The starting design is a nanobody set against a MoaD/ThiS family protein from Rheinheimera.

Target: MNQAPVTEVLFFASLREAMQIGNLKLTLTKPVEVKDLILMIAGQSALFAAALTERELLVAINEQLASQQSMVQPGDTIALFPPVTGG

Starting nanobody: QVQLQESGGGLVQAGGSLRLSCAASGTTFSDYLLGWYRQAPGKEREFVATISSGGVILYADSVKGRFTISRDNAKNTVYLQMNSLKPEDTAVYYCAVIRRPPRIYHYWGQGTQVTVSS

The two are predicted to dock like this:
Amino acid sequence: MNQAPVTEVLFFASLREAMQIGNLKLTLTKPVEVKDLILMIAGQSALFAAALTERELLVAINEQLASQQSMVQPGDTIALFPPVTGG
Amino acid sequence: QVQLQESGGGLVQAGGSLRLSCAASGTTFSDYLLGWYRQAPGKEREFVATISSGGVILYADSVKGRFTISRDNAKNTVYLQMNSLKPEDTAVYYCAVIRRPPRIYHYWGQGTQVTVSS
Repeated sequence: MNQAPVTEVLFFASLREAMQIGNLKLTLTKPVEVKDLILMIAGQSALFAAALTERELLVAINEQLASQQSMVQPGDTIALFPPVTGG
Repeated sequence: QVQLQESGGGLVQAGGSLRLSCAASGTTFSDYLLGWYRQAPGKEREFVATISSGGVILYADSVKGRFTISRDNAKNTVYLQMNSLKPEDTAVYYCAVIRRPPRIYHYWGQGTQVTVSS
């Protein structure tokens, strides 16, 4: 009997406010690109879709800066946050 | 033109099982995120499960351990196996295709009624 590790996605700053939660805990069965994980989360509700698609998002995986093309492994911690300043 | 058709709903006693199917025409499923959603009377439509093109699956907490989503790309069909059904699962169930354009879209079927009696 295998237990899949918990993958956690954290939301910060104005993204956290738009999502109305600070995190989601997910069980991934296989690796997935960050952009695809974002799409899956956005598909859960219109609120999440608006929050995640109406702004540019920066990504960190296990506290290291990453990109939306980066692979998420089951058990990783992913942080999503908007650029805080724009000119 | 994408058309989605759900089937497999019905009346079932609590503790029972149903298997929903959703077939597509006008597109192929192989590149899309697919999902099941439900709407009970007087409530907003809520997420039930999604499955990515690569087979990555997410479930709503309320259905984990009882429901299983799967897809058969060769048949252009997505399934929802619903076990240990509860009266609270009573709703119209919709399948959906989620596309990745500049903005996320959901294409919806017409829905299939699931009624769970106590």

Residues are numbered sequentially along each chain, without an antibody scheme. The nanobody gathers around target helix residues L39 and M40. Its CDR2 reaches the target's K30 loop, its CDR3 lies over L39 and T53, and framework Y37 and F47 meet target G43 and Q44. Nothing here was tested at the bench: structures and effects on binding all come from a model. Mutations are always in the nanobody, and each mutant is compared with the working design, the best so far.

## Positions 52 and 106

Problem: What do S52I in CDR2 and H106Y in CDR3 do together?

Solution: Predicted affinity increases, and this becomes the working design. Serine packed against target M40; isoleucine also reaches D36. Tyrosine brushes target A42, G43, S45 and A49, where histidine only grazed G43. Broader coverage may outweigh binder I98's loosened hold on L39, though neither mutation is isolated.

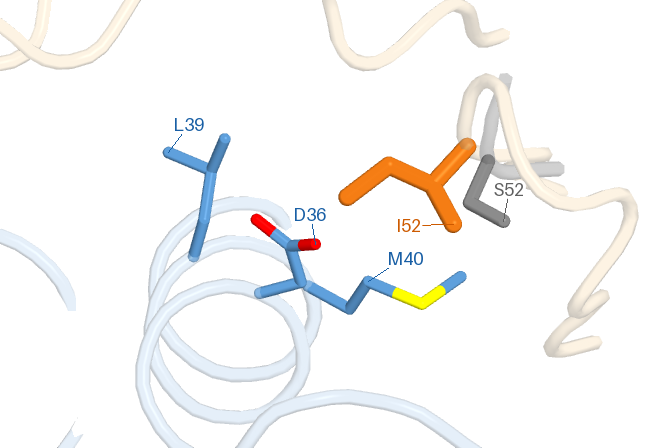
S52I beside target D36, L39 and M40, with the old side chain gray, the new orange and the target blue. Here and below, any dashes link polar atoms that lie close in one sampled model; the text counts only contacts that most of the models share.

## A change in each CDR

Problem: How do Y32D, I57A and P102G fare?

Solution: The mutant ranks better, and all three carry forward. Positions 32 and 102 make no lasting target contact either way, and 57 still only skims M40, now with T27. The contacts leave the gain unexplained.

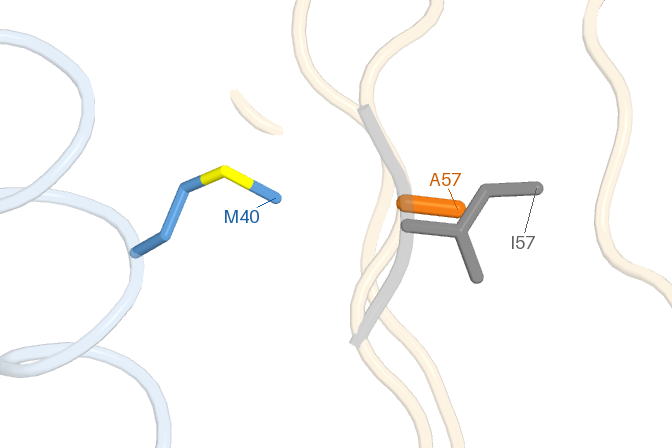
I57A near target M40.

## Two isoleucines

Problem: What about I52F with I98L in CDR3?

Solution: It scores far below the working design. Phenylalanine trades target M40 for L39, while leucine shifts from grazing L39 to packing on G43. The ring may fit poorly over M40, but either mutation could be responsible.

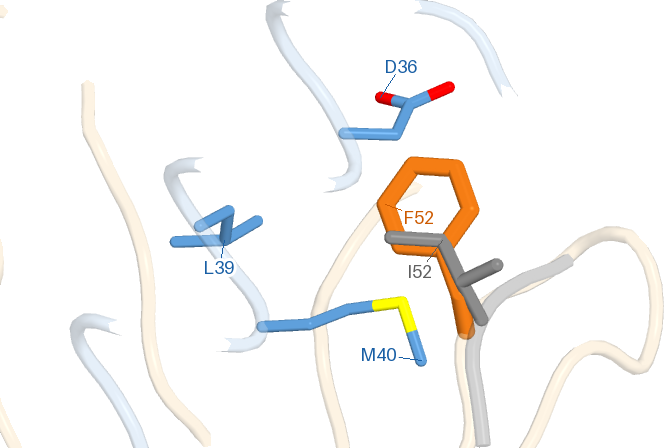
I52F with target D36, L39 and M40.

## Positions 50, 54 and 104

Problem: What follows from T50S and G54L in CDR2, plus I104S in CDR3?

Solution: Predicted affinity decreases. The CDR2 contacts persist, but I104 had packed against target L39, A49 and T53, and serine merely brushes the last two. Lost hydrophobic packing is a plausible cause.

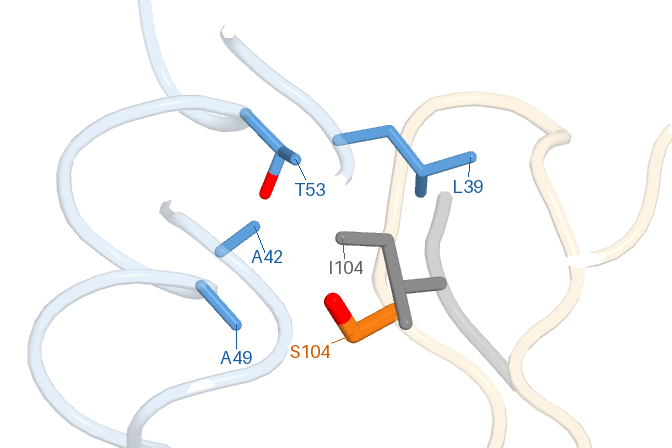
I104S with target L39, A42, A49 and T53.

## Glycine 54

Problem: What does G54N do alone?

Solution: It ranks better and joins the working design. Asparagine keeps glycine's backbone hydrogen bond to target K30 and adds a bond to the backbone of P31, while binder I52 gains V32. A polar amide seems to suit this loop, even though binder R100 loses its salt bridge to D36.

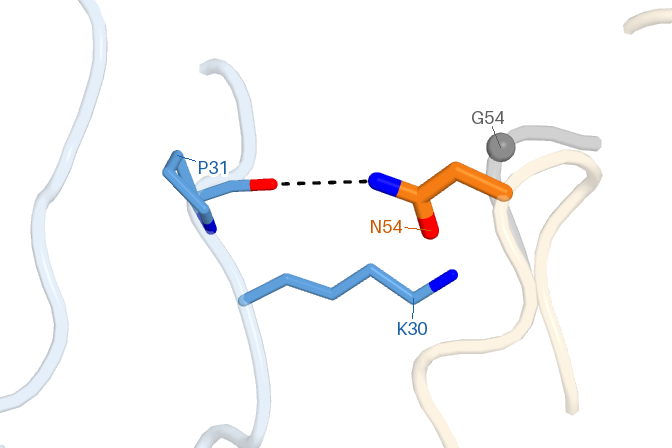
G54N beside target K30 and P31.

## Threonines in and out

Problem: How does the interface respond to T50I, I98T and R100T?

Solution: Predicted affinity drops sharply. I50 packs more firmly on target M40, but position 98 loses its light touch on L39 and position 100 now only grazes it. Uncovering that leucine may cost more than I50 returns.

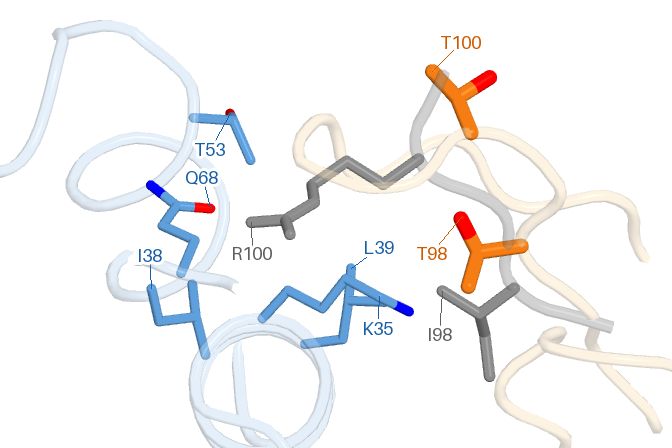
R100T and I98T with target K35, I38, L39 and T53.

## Aspartate at 58

Problem: What happens with L58D in CDR2?

Solution: The ranking is about level, so leucine stays. Packing against target L26 and M40 gives way to a hydrogen bond with Q44, and binder I104 loses A49. The polar bond may offset the lost packing.

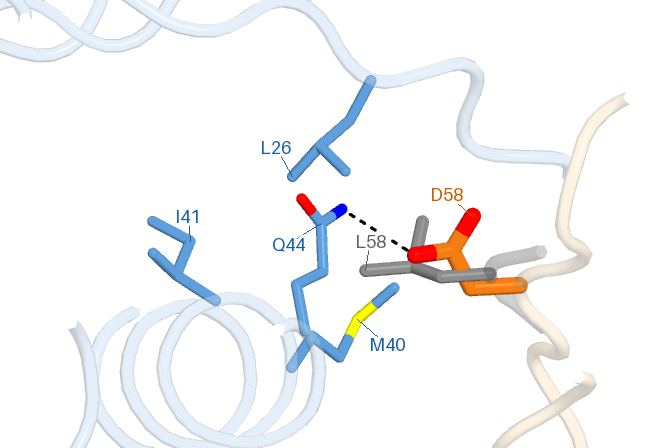
L58D with target L26, M40 and Q44.

## Tyrosine at 58

Problem: And L58Y?

Solution: This mutant ranks far worse. Tyrosine retains target L26 and M40 and adds Q44, and binder Y37 packs on G43, but I104 loses A42 and A49. The ring may shift the nanobody at CDR3's expense.

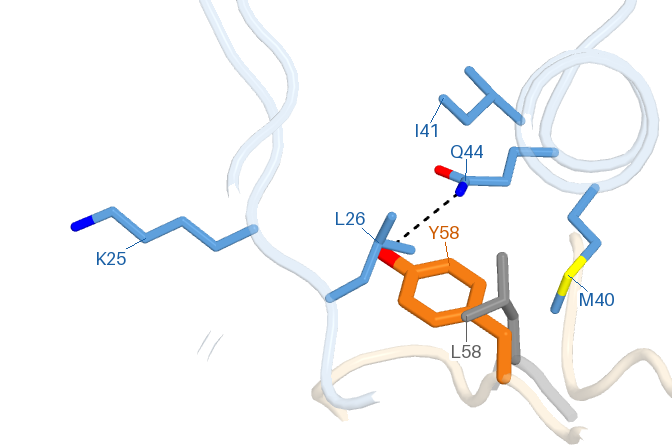
L58Y with target L26, M40 and Q44.

## Positions 57 and 106

Problem: What comes of pairing A57T with Y106P?

Solution: The pair scores below the working design. Position 57 still skims target M40, but proline gives up tyrosine's light contact with A42 and G43, and binder I52 loses V32. Proline could also distort CDR3.

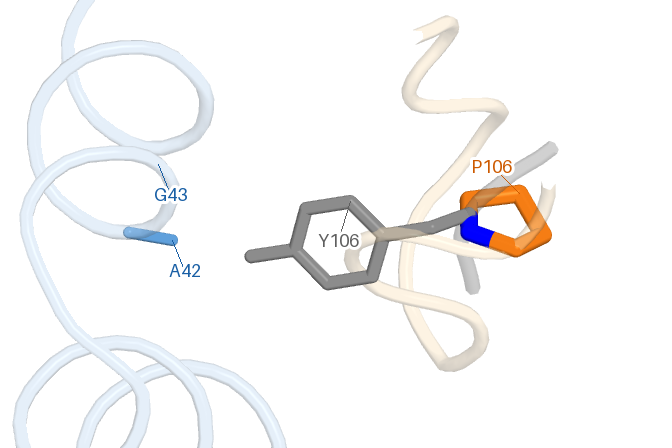
Y106P near target A42 and G43.

## Positions 54, 98 and 100

Problem: How do N54S, I98D and R100P combine?

Solution: They rank far worse, and the model cannot place the nanobody reliably. With no new contacts to read, one can only suspect the charge and proline replacing residues that lay against hydrophobic target L39.

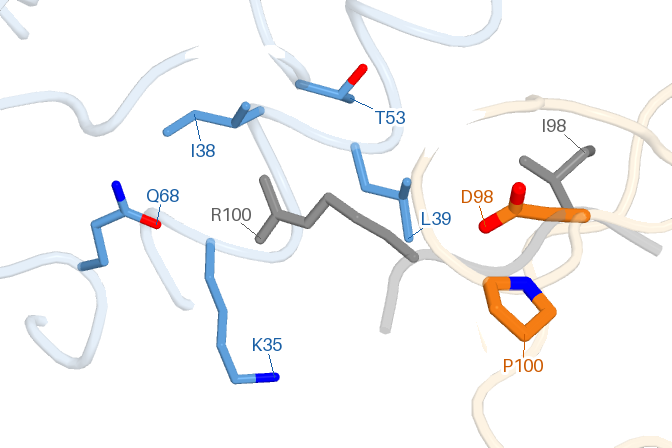
R100P and I98D with target K35, I38, L39 and T53.

## Histidine at 58

Problem: Where does L58H land?

Solution: Predicted affinity decreases. Histidine keeps target L26 and M40, and both packs against and hydrogen-bonds to Q44. Binder R100 loses L39, however, so a local gain may again disturb CDR3.

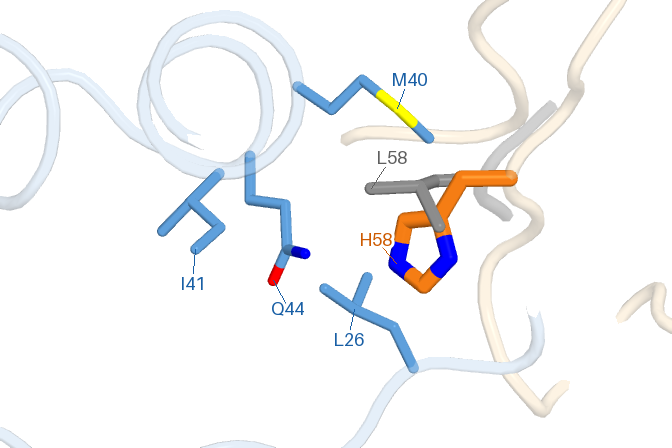
L58H with target L26, M40 and Q44.

## Positions 33 and 52

Problem: What about L33V in CDR1 with I52Y?

Solution: The mutant falls far below the working design. Valine preserves leucine's contacts with target L39 and M40. Tyrosine keeps M40 and hydrogen-bonds to D36 but loses V32. As with phenylalanine, a ring at 52 is suspect, though not isolated.

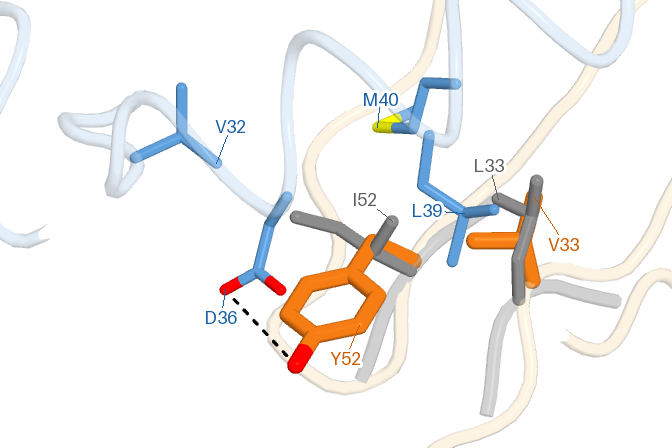
I52Y and L33V with target V32, D36, L39 and M40.

## Three changes in CDR2

Problem: What do I52Y, N54E and V56E do?

Solution: They rank far worse, with no dependable binding pose. I52 and V56 had both covered target M40, so a ring and a charge may spoil that hydrophobic patch. N54's bonds to the loop are also at stake.

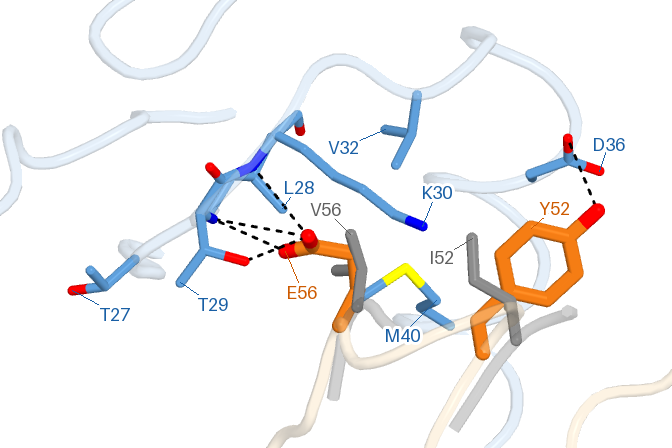
V56E and I52Y with target K30, V32, D36 and M40.

## Positions 98 and 103

Problem: How does CDR3 take I98W and R103L?

Solution: Predicted affinity falls steeply. Position 103 still grazes target T53. Tryptophan spreads over L39, A42, G43 and A49, but binder R100 loses L39 and I104 loses A49. The large ring probably crowds its neighbors.

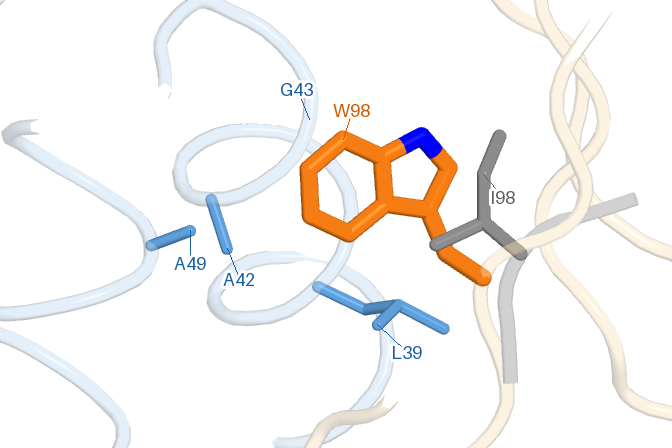
I98W with target L39, A42, G43 and A49.

## Positions 54 and 106

Problem: What is the effect of N54S with Y106F?

Solution: The ranking hardly moves, and neither is kept. Serine retains the bond to target K30 but not P31, and binder I52 loses V32. Phenylalanine packs on G43 and binder K64 hydrogen-bonds to T27, perhaps compensating.

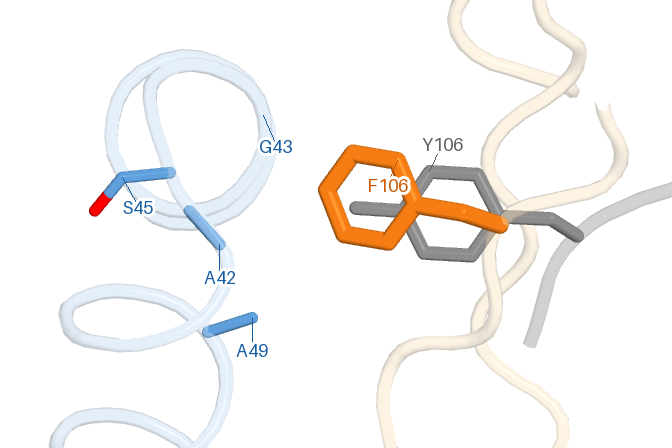
Y106F with target A42, G43, S45 and A49.

## Positions 33, 50 and 106

Problem: What if Y106F comes with L33M and T50K?

Solution: The mutant scores far lower, and its placement is uncertain. Y106F was tolerated alongside N54S, which points toward the other two. Lysine would bring a charge close to hydrophobic target M40.

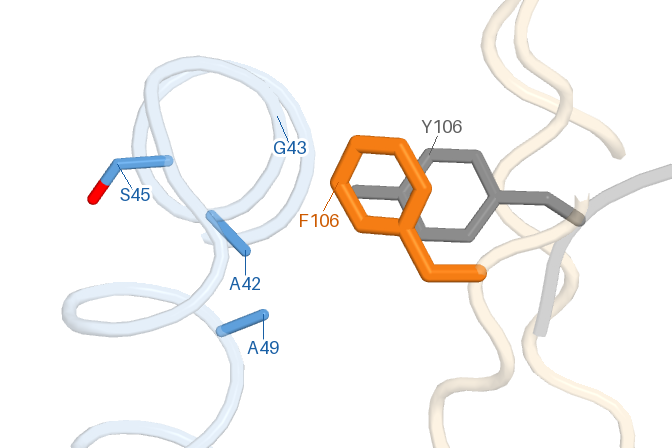
Y106F with target A42, G43, S45 and A49.

## Positions 33 and 101

Problem: How do L33A and CDR3's P101S fare?

Solution: Predicted affinity increases, and both enter the working design. Alanine keeps target L39 but releases M40, while position 101 stays off the target. Binder Y37 and I98 gain packing on G43, and I104 trades A49 for L52, though R100 loses L39. A smaller side chain or a freer loop may let the nanobody resettle.

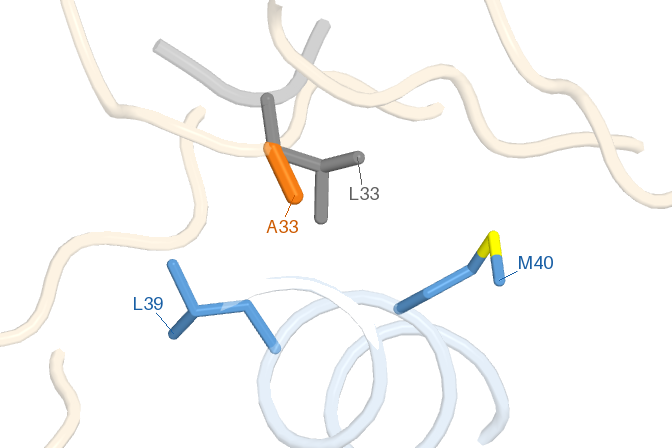
L33A with target L39 and M40.

## Tyrosine at 58 again

Problem: What does L58Y do in this background?

Solution: It scores about even, so leucine remains. Both side chains pack on target L26, M40 and Q44, and binder R100 picks up target R55. No packing by I104 is lost this time, suggesting that the ring's cost depends on its surroundings.

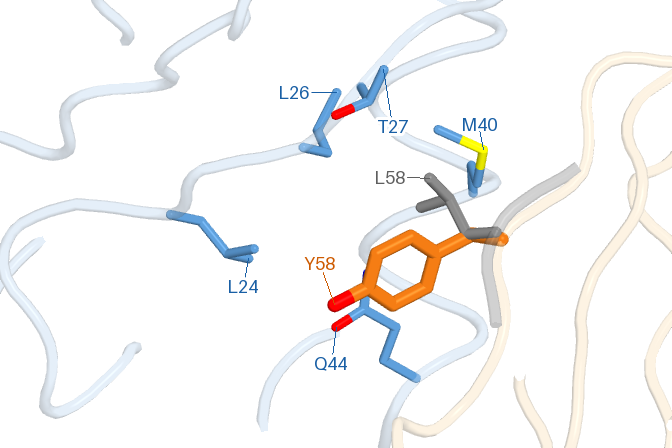
L58Y with target L26, M40 and Q44.

## What the target wants

The best design carries Y32D, L33A, S52I, G54N, I57A, P101S, P102G and H106Y. It ranks far better than the start, with a confidently predicted interface.

Final nanobody: QVQLQESGGGLVQAGGSLRLSCAASGTTFSDDALGWYRQAPGKEREFVATIISNGVALYADSVKGRFTISRDNAKNTVYLQMNSLKPEDTAVYYCAVIRRSGRIYYYWGQGTQVTVSS

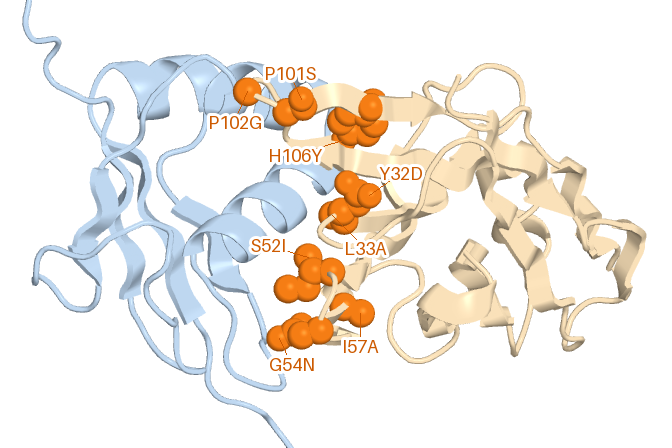
The final complex, target pale blue and nanobody pale orange, with changed side chains as orange spheres.

The predictions favor moderate-sized hydrophobic side chains around target M40, supplied by binder I52, V56 and L58, although aspartate is tolerated at 58. Target L39 is covered by a small residue at 33 and by I104, which also reaches A42, L52 and T53. Around target G43 and Q44, they favor I98 with aromatic Y37, F47 and Y106. Hydrogen bonds to the target backbone secure the edges: N54 to K30 and P31, and R100 to L52.

Mutants with rings at 52 or 98, charges at 50, 56 or 98, shorter residues at 100 or 104, or proline at 106 all rank worse, though each carried other mutations too. Rings at 58 bring no predicted gain. An extra contact is best avoided when it costs a neighbor its grip on the target's helices.